# Side-chain swaps in a minibinder against a hemin receptor

The starting design is a helical minibinder of 73 residues, modelled against a hemin receptor from a Rhodospirillaceae bacterium.

Target sequence, possibly one domain of the protein: MNEKPIVPDGVGPHELRELDLMLAGEKPLAMFVDEDPGNFIIPEADFDPHVQAGTFIKGEAVYRKPDVSYAPRHVYFALPSEGWRIDAMHAINEAICTGRRKATDEDEREIGRLLGYSRAQVQAFLDWRNQLQP

Starting binder: MLSREELKEILRKLQEVAMSNDDDSEKQELMKEILKDLSKEDIKRIADILEEYFSFPEGGSLQILAVLYQMLQ

Folding the sequences together gives this model.
């Protein structure tokens, strides 16, 4: 038996449940990252009808560095009263993704808080990610 | 060494597995099969791309990251 749990309990409990949690009002903000021009698979099409219905609000941004031909495209979905979270997340990701400053653990804790993770859940993720490095 | 475009295509295949309805054990086997013939250097390059684009736990990225680093051990 050489299999073990790939992601421990308590690490990233919203992953692949973001839509269900937002529809239940239990998650205030989801963030997905593609590339510009589009390249990766993100669940944008599953969320967009809820934006059209007024159940979510949507933000998006492309964070291009001057010397790089690829740029991350961030898509944000928030509950209607939580639009400030899109603005806060954008400010953090713009600074990091355009190279204005390096990401810190404090940035990652704030990102997790904005996405609706508890402090304990964020810490569990950071601890697990630190243990992954060979 | 694979091109960046080839690495991104592999990452897309990993995303398809991560987002599927398969159980976690099946997903791990499918991801390892996708990665089986890659060098550790190219596996690390895929992990770097993933961390650039999917740096926090959304959209299935943790399962992919975990498998990539498991393959690097």
């Amino acid at each position: 038996m050489n299999e073990k749990p790939i992601v421990p309990d308590g690490v990233g409990p919203h992953e692949l449940r973001e839509l269900d949690l937002m529809l239940a009002g239990e998650k205030p903000l989801a963030m997905f990252v593609d590339e510009d021009p589009g390249n990766f698979i993100i669940p944008e099409a599953d969320f967009d009808p809820h934006v059209q219905a007024g159940t979510f609000i949507k933000g998006e941004a492309v964070y291009r560095k001057p010397d790089v031909s690829y740029a991350p495209r961030h898509v944000y979905f928030a509950l209607p009263s939580e639009g400030w979270r899109i603005d806060a997340m954008h400010a953090i990701n713009e600074a990091i993704c355009t190279g204005r400053r390096k990401a810190t653990d404090e940035d990652e804790r704030e990102i997790g808080r904005l996405l609706g993770y508890s402090r304990a859940q964020v810490q569990a993720f950071l601890d697990w990610r630190n243990q992954l490095q060979p | 060494m694979l091109s960046r475009e080839e690495l991104k295509e592999i990452l897309r295949k990993l995303q398809e597995v991560a987002m599927s309805n398969d159980d976690d054990s099946e997903k791990q086997e499918l991801m390892k099969e996708i990665l089986k013939d890659l060098s550790k250097e190219d596996i690390k390059r895929i992990a770097d791309i993933l961390e650039e684009y999917f740096s926090f736990p959304e959209g299935g990225s943790l399962q992919i990251l975990a498998v990539l680093y498991q393959m690097l051990q």

The binder's first helix lies along the target's Asn39, Phe40 and Ile41, while Tyr53 on its third helix meets target Val33, Glu35 and Phe40. The following loop sets binder Phe56 among the target's Ile111, Leu115, Tyr117 and Phe125. The fourth helix begins with hydrogen bonds to target Glu15 and runs past Trp128 and Leu132.

All structures and binding changes here are computed, reflecting how a model judges each variant's interface, and none is measured. Each candidate adds binder swaps to the best design so far and is compared with it.

## Gln28Ala and Ser61Thr

My guess from the prediction is that Gln28Ala with Ser61Thr leaves binding about unchanged. Alanine still reaches target Ile6, and threonine keeps serine's backbone and side-chain hydrogen bonds to target Glu15. Both jobs are still done, and the starting design stays.

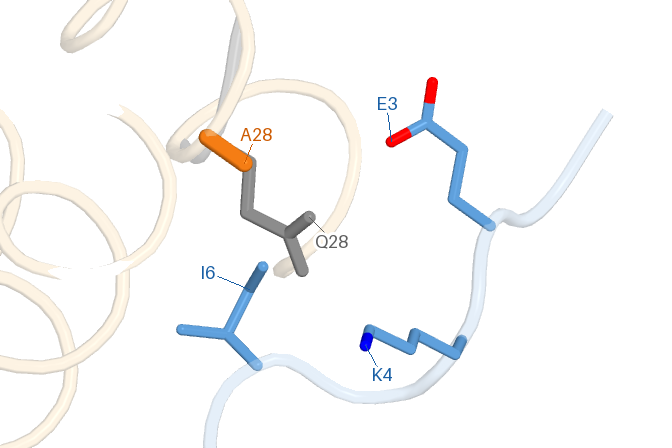
Gln28Ala near target Glu3, Lys4 and Ile6, with the old side chain gray, the new one orange and target residues blue. Each close-up shows one of several predicted models, with close polar atoms joined by dashes; the discussion ignores those that don't recur across predictions.

## Phe54Ile and Leu62Trp

The predicted grip of the Phe54Ile, Leu62Trp variant loosens sharply. Isoleucine loses phenylalanine's contacts with target Val33 and Phe40. Tryptophan gives up target Val7 and Val11 while picking up Arg129, and neighboring binder Ser61 loses its side-chain bond to target Glu15. The large ring may crowd this site, though either swap could be responsible.

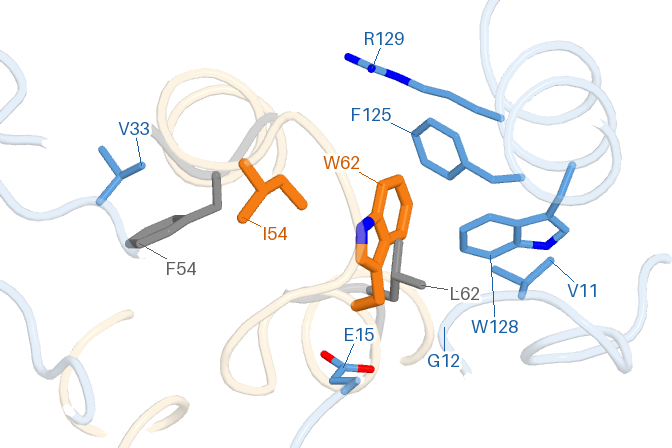
Leu62Trp and Phe54Ile, with target Val11, Glu15, Val33 and Trp128.

## Arg12Phe and Glu58Leu

Arg12Phe with Glu58Leu is likely a setback for predicted binding. Phe12 trades arginine's hydrogen bonds to target Asn39 for contact with Phe40 and Ile41. Leu58 escapes the like charge of target Glu18 but forfeits a salt bridge to Lys27, settling against Met31 and Val33. The new greasy contacts apparently cannot repay the lost polar ones.

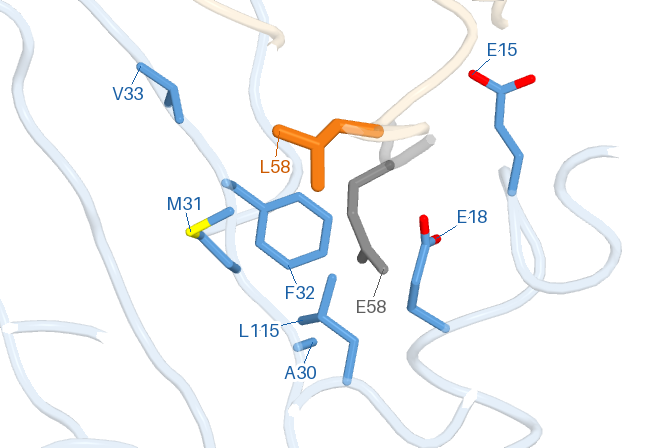
Glu58Leu beside target Glu18, Met31, Phe32 and Val33.

## Pro57Leu and Val67Leu

I expect Pro57Leu with Val67Leu to weaken binding. Leu67 touches target Ile6 just as valine does. Leu57, however, loses proline's contact with target Gly12 and its backbone bond to Tyr117, and binder Phe56 comes away from target Ile111, Gly112 and Leu115. Proline's rigid ring plausibly holds the loop so that its aromatic neighbor stays seated.

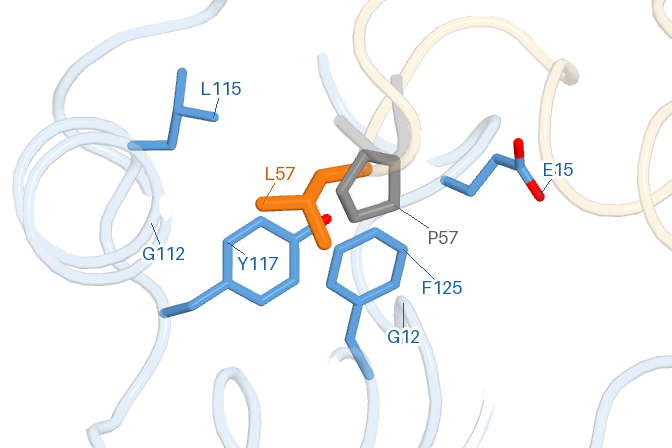
Pro57Leu among target Gly12, Leu115, Tyr117 and Phe125.

## Phe54Tyr and Glu58Asp

The modelled grip of the Phe54Tyr, Glu58Asp variant neither tightens nor loosens appreciably. Tyr54 leaves target Val33 and Phe40 for Phe125. Asp58 adds a hydrogen bond to target Tyr117 but retains both the Lys27 salt bridge and the unfavorable closeness to Glu18. Shortening the acid leaves that electrostatic compromise in place.

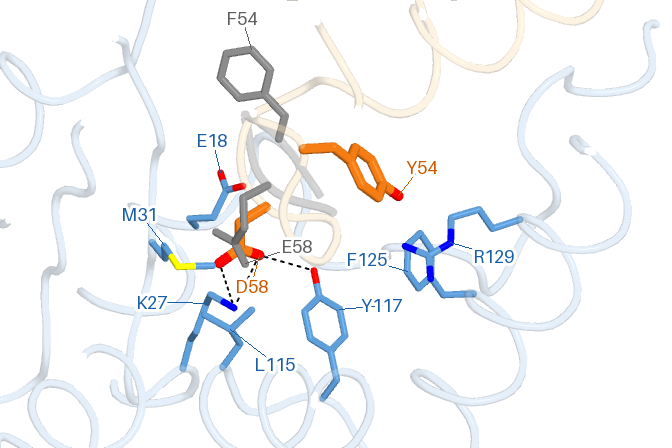
Glu58Asp and Phe54Tyr, with target Glu18, Lys27, Tyr117 and Phe125.

## Tyr53Phe and Leu62Thr

Tyr53Phe with Leu62Thr is predicted to be a wash. Phe53 lacks the hydroxyl that bonds to target Glu35, but keeps its packing and adds target Asp34 and Tyr70. The smaller Thr62 releases target Val11 and Phe125 and gains a side-chain hydrogen bond to Glu15. Gains and losses may roughly cancel.

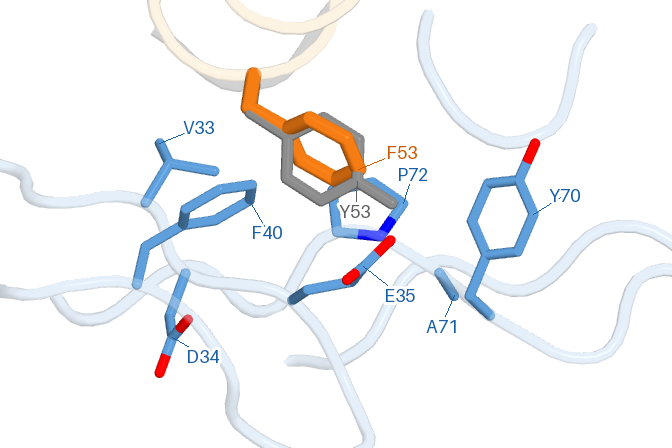
Tyr53Phe against target Val33, Glu35, Phe40 and Pro72.

## Gln15Ala and Glu16Lys

My guess is that Gln15Ala with Glu16Lys weakens predicted binding. Binder Gln15 rests on target Phe40 and Ile41 and hydrogen-bonds to the Ile41 backbone, whereas alanine only grazes Ile41. Lys16 also drops glutamate's contact with that residue. The first helix thus loses much of its hold on this loop, a plausible cause.

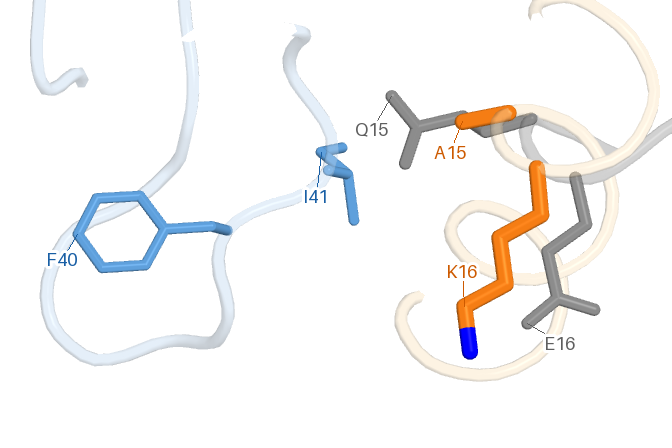
Gln15Ala and Glu16Lys facing target Phe40 and Ile41.

## Glu29Asp and Leu65Met

With Glu29Asp and Leu65Met, the computed grip stays about the same. The shorter Asp29 no longer approaches the like charge of target Glu3, and flexible Met65 extends from target Leu132 to Trp128 and Arg129. Both look helpful, but binder Phe54 and Pro57 lose some packing, perhaps offsetting them.

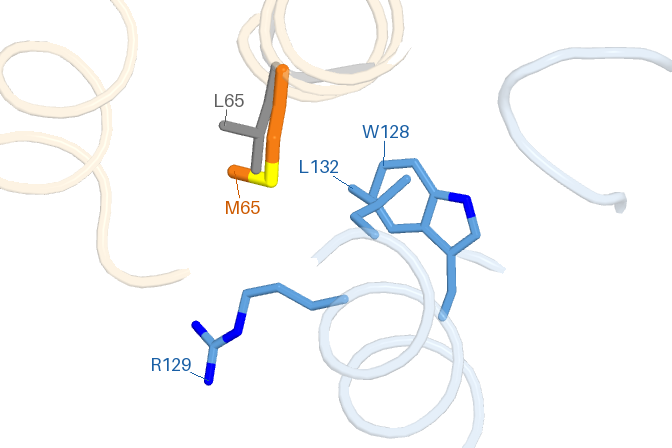
Leu65Met alongside target Trp128, Arg129 and Leu132.

## Arg4Met and Leu62Phe

Arg4Met with Leu62Phe is likely a step back in predicted affinity. Methionine loses arginine's contact with target Tyr70. Phe62 touches the same residues as leucine, yet binder Ser61 loses its side-chain bond to target Glu15, as it does beside Trp62. Bulk may disturb the start of this helix, although the loss at position 4 could also matter.

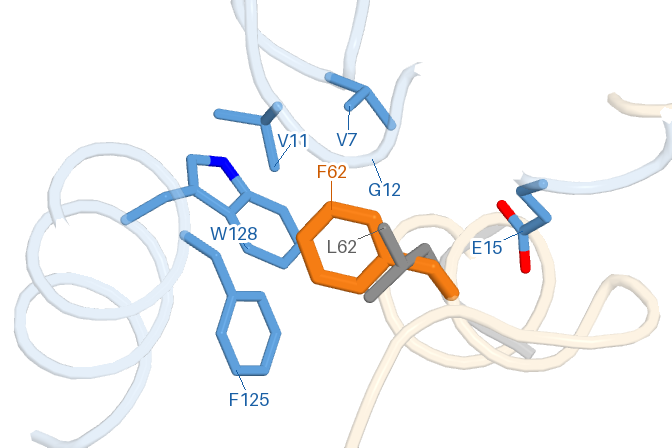
Leu62Phe among target Val7, Val11, Glu15, Phe125 and Trp128.

## Gln28Tyr and Tyr53His

I expect Gln28Tyr with Tyr53His to leave binding much as it is. Tyr28 loses touch with target Ile6, suggesting that this contact is dispensable. His53 no longer reaches target Pro72, but it offers a flat ring to Val33 and Phe40 and still hydrogen-bonds to Glu35, covering most of tyrosine's role.

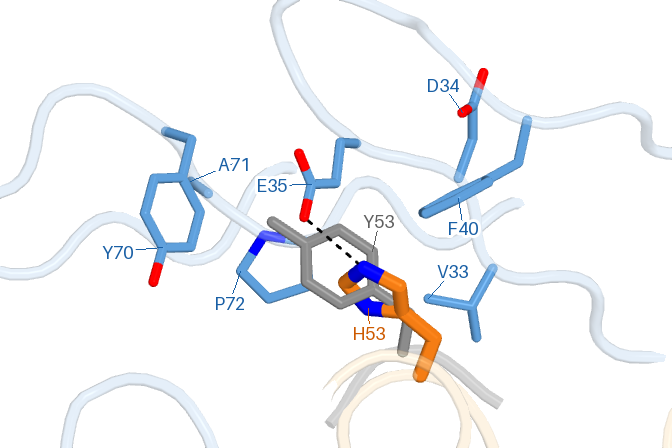
Tyr53His near target Val33, Glu35, Phe40 and Pro72.

## Phe56Trp and Glu58Gln

The predicted grip of the Phe56Trp, Glu58Gln variant tightens. Tryptophan keeps all of phenylalanine's partners and also reaches target Val122, apparently filling the hydrophobic pocket better. Neutral Gln58 gives up the salt bridge to target Lys27 but avoids repulsion from Glu18. Unlike leucine, it can hydrogen-bond to the target's Val33 backbone, and its own backbone bonds to Glu15. The credit cannot be divided, and both swaps carry forward in the new best design so far.

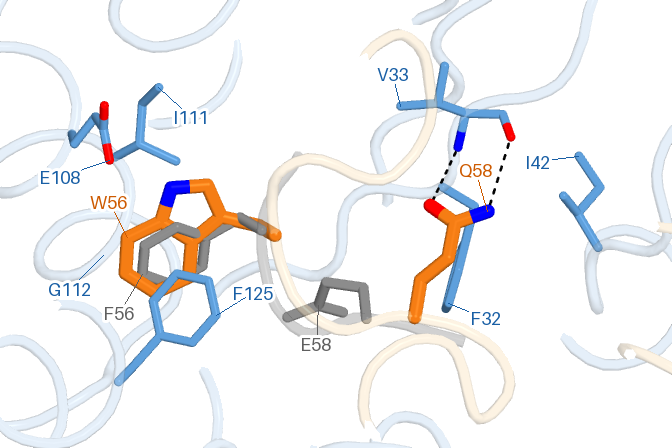
Phe56Trp and Glu58Gln, with target Phe32, Val33, Ile111 and Phe125.

## Met19Ile and Leu62Thr

Met19Ile with Leu62Thr is likely an improvement in predicted binding. Ile19 only brushes target Leu16 and Ile41, where methionine rests against Ile41. Thr62 again trades packing on target Val11 and Phe125 for a hydrogen bond to Glu15, and binder Glu51 gains one to target Gln133. A small hydroxyl suits an acidic partner, but threonine's earlier pairing was neutral, so the gain may depend on Ile19 or the altered loop. Both swaps join the best design so far.

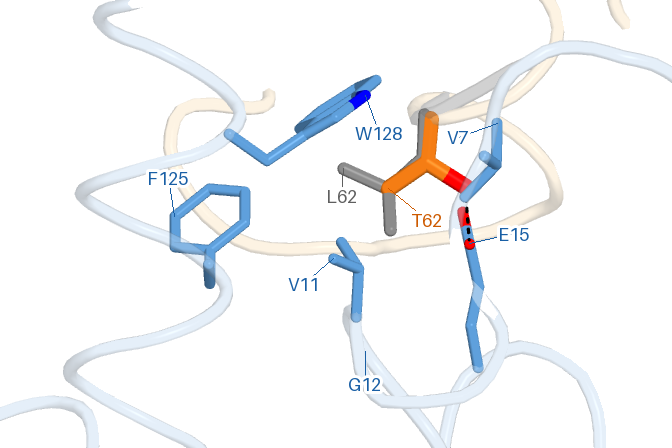
Leu62Thr beside target Val7, Val11, Glu15 and Trp128.

## Ser20Thr and Gly59Tyr

My guess is that Ser20Thr with Gly59Tyr lowers predicted affinity. Position 20 makes no lasting contact either way. Glycine hardly meets the target, while Tyr59 spreads over target Leu16, Ile41, Ile42 and Pro43. Those added contacts don't explain the decline; perhaps the loop needs glycine's backbone freedom.

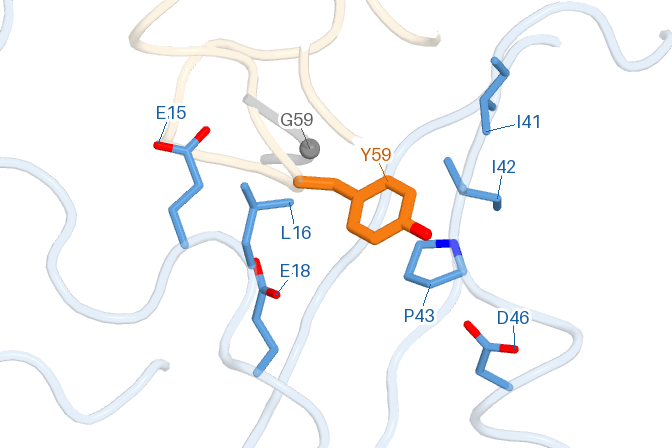
Gly59Tyr near target Leu16, Ile41, Ile42 and Pro43.

## Glu16Lys and Tyr53Phe

The modelled grip of the Glu16Lys, Tyr53Phe variant is essentially unchanged. Lys16 keeps the contact with target Ile41 this time, and Phe53 again exchanges its bond to target Glu35 for wider packing. Since lysine is tolerated here, Gln15Ala becomes the likelier cause of that earlier loss.

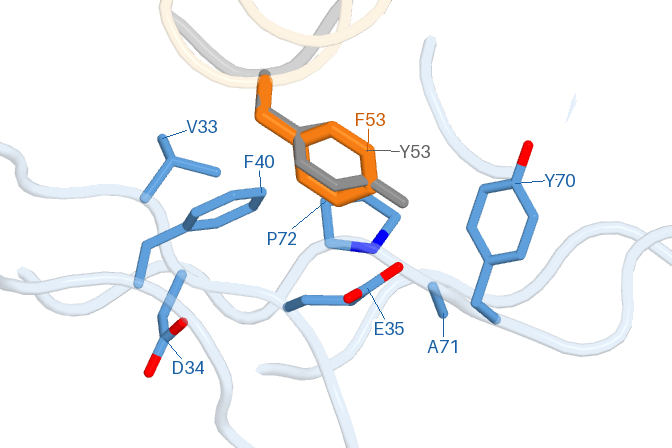
Tyr53Phe with target Asp34, Glu35, Phe40 and Tyr70.

## Lys44Arg and Ala47Leu

Lys44Arg with Ala47Leu is likely a wash for predicted binding. Both positions are on the third helix and stay clear of the target before and after. The binder's Glu16 and Glu51 lose their contacts with little apparent cost.

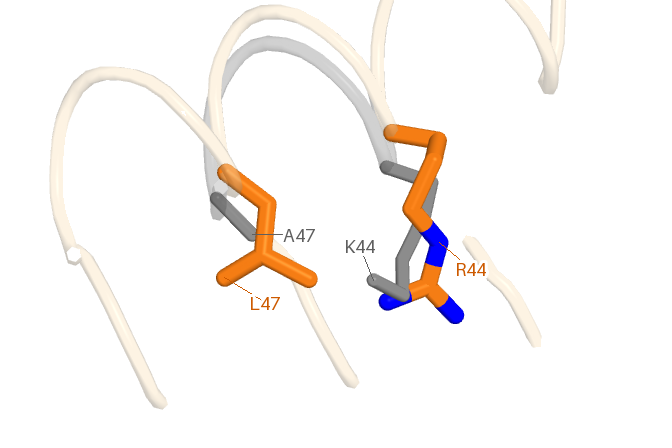
Lys44Arg and Ala47Leu, with no target residue close enough to draw.

## Ala18Val and Tyr69Glu

I expect Ala18Val with Tyr69Glu to weaken binding. Position 18 only skims target Leu16 in either form. Tyr69 covers target Leu132 and Gln133, whereas glutamate keeps just Leu132, and binder Glu51 loses its bond to target Gln133. A charged group is probably a poor substitute for a broad ring beside that leucine.

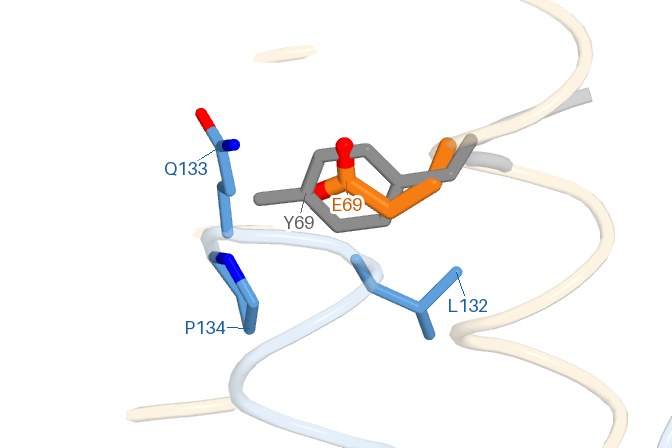
Tyr69Glu next to target Leu132, Gln133 and Pro134.

## Glu51Lys and Gly60Phe

The computed grip of the Glu51Lys, Gly60Phe variant loosens. Lys51 loses the hydrogen bond to target Gln133, and Phe60 loses glycine's backbone bond to target Glu15 with only glancing contacts in return. Binder Gly59 gains backbone bonds, but Trp56 shifts off target Leu115 and Tyr117 toward Glu108. Replacing the glycine may reshape the loop and partly unseat the tryptophan.

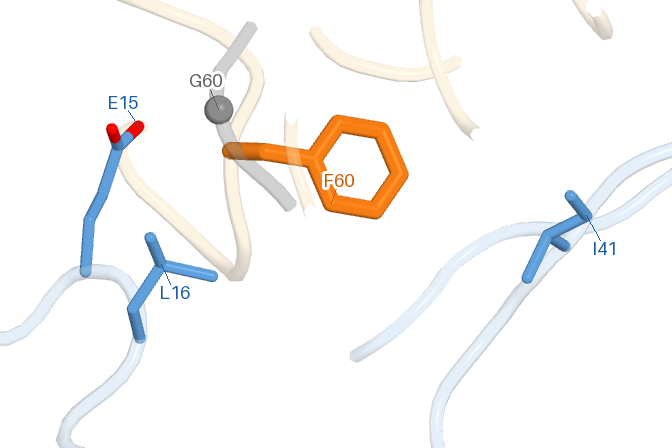
Gly60Phe near target Glu15, Leu16 and Ile41.

## Gln58Tyr and Thr62Lys

Gln58Tyr with Thr62Lys is likely a major setback for predicted binding. Tyr58 preserves glutamine's hydrogen-bond partners, and Lys62 adds a salt bridge to target Glu15 and bonds to the backbone of Val11 and Gly12. These contacts don't account for the drop. Crowding, or the cost of burying a charge near target Val7 and Trp128, is a possibility.

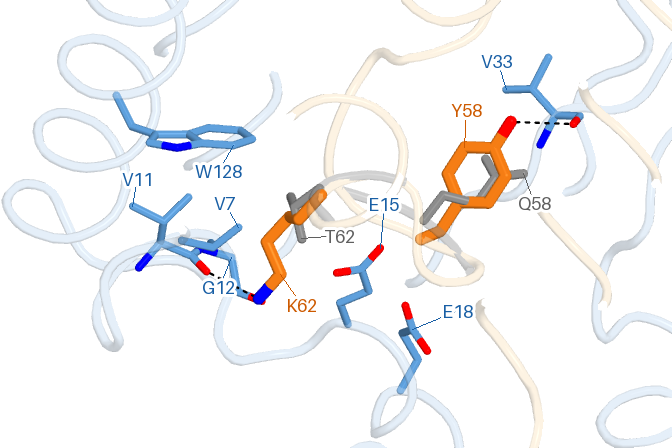
Thr62Lys and Gln58Tyr, with target Val11, Gly12, Glu15 and Val33.

## Phe54Tyr and Gln70Val

My guess is that Phe54Tyr with Gln70Val weakens predicted binding. Tyr54 moves from target Phe40 to Val33, while Val70 settles against target Ile6, which glutamine only grazes. Tyr54 also leaves Phe40 in its earlier, neutral pairing, so that loss alone doesn't explain the result.

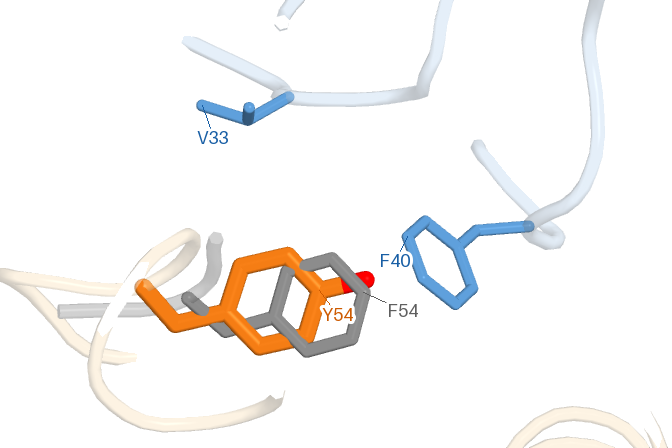
Phe54Tyr beside target Val33 and Phe40.

## The resulting design

The best design overall carries Met19Ile, Phe56Trp, Glu58Gln and Leu62Thr. It is predicted to bind far better than the start, with a confidently modelled interface.

Final binder: MLSREELKEILRKLQEVAISNDDDSEKQELMKEILKDLSKEDIKRIADILEEYFSWPQGGSTQILAVLYQMLQ

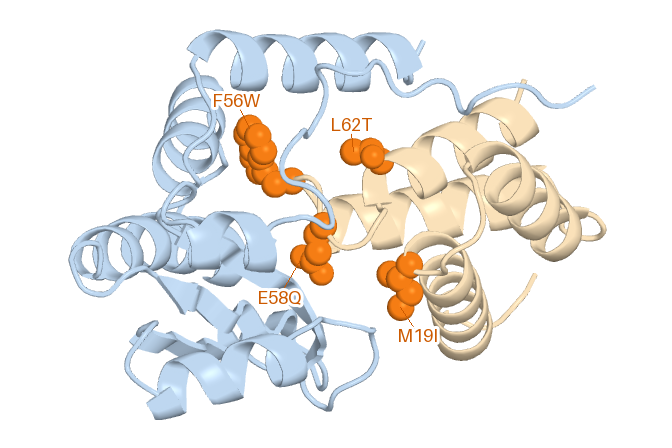
The final complex, with the target pale blue, the binder pale orange and side chains that differ from the start as orange spheres.

## What this target wants

The predictions favor a large aromatic at binder position 56, in the pocket formed by target Ile111, Leu115, Tyr117, Val122 and Phe125. Around it they favor Pro57, glycines at 59 and 60, and a neutral, hydrogen-bonding glutamine at 58 near the acidic target Glu18. Target Glu15 is the main polar anchor, suited to backbone donors and small hydroxyl side chains at binder positions 61 and 62.

Along the target's Glu35 to Ile41 stretch, the favored binder keeps basic residues at 4, 8 and 12, Gln15, Phe54 and a ring at 53, where tyrosine, phenylalanine and histidine all seem acceptable. Binder Tyr69 covers target Leu132.

The predictions argue against aromatics or lysine at 62, replacing the loop's proline or glycines, trimming Gln15 and putting an acid at 69. Since all swaps come in pairs, each of these preferences is an inference, and extra contacts alone are no promise of better predicted binding.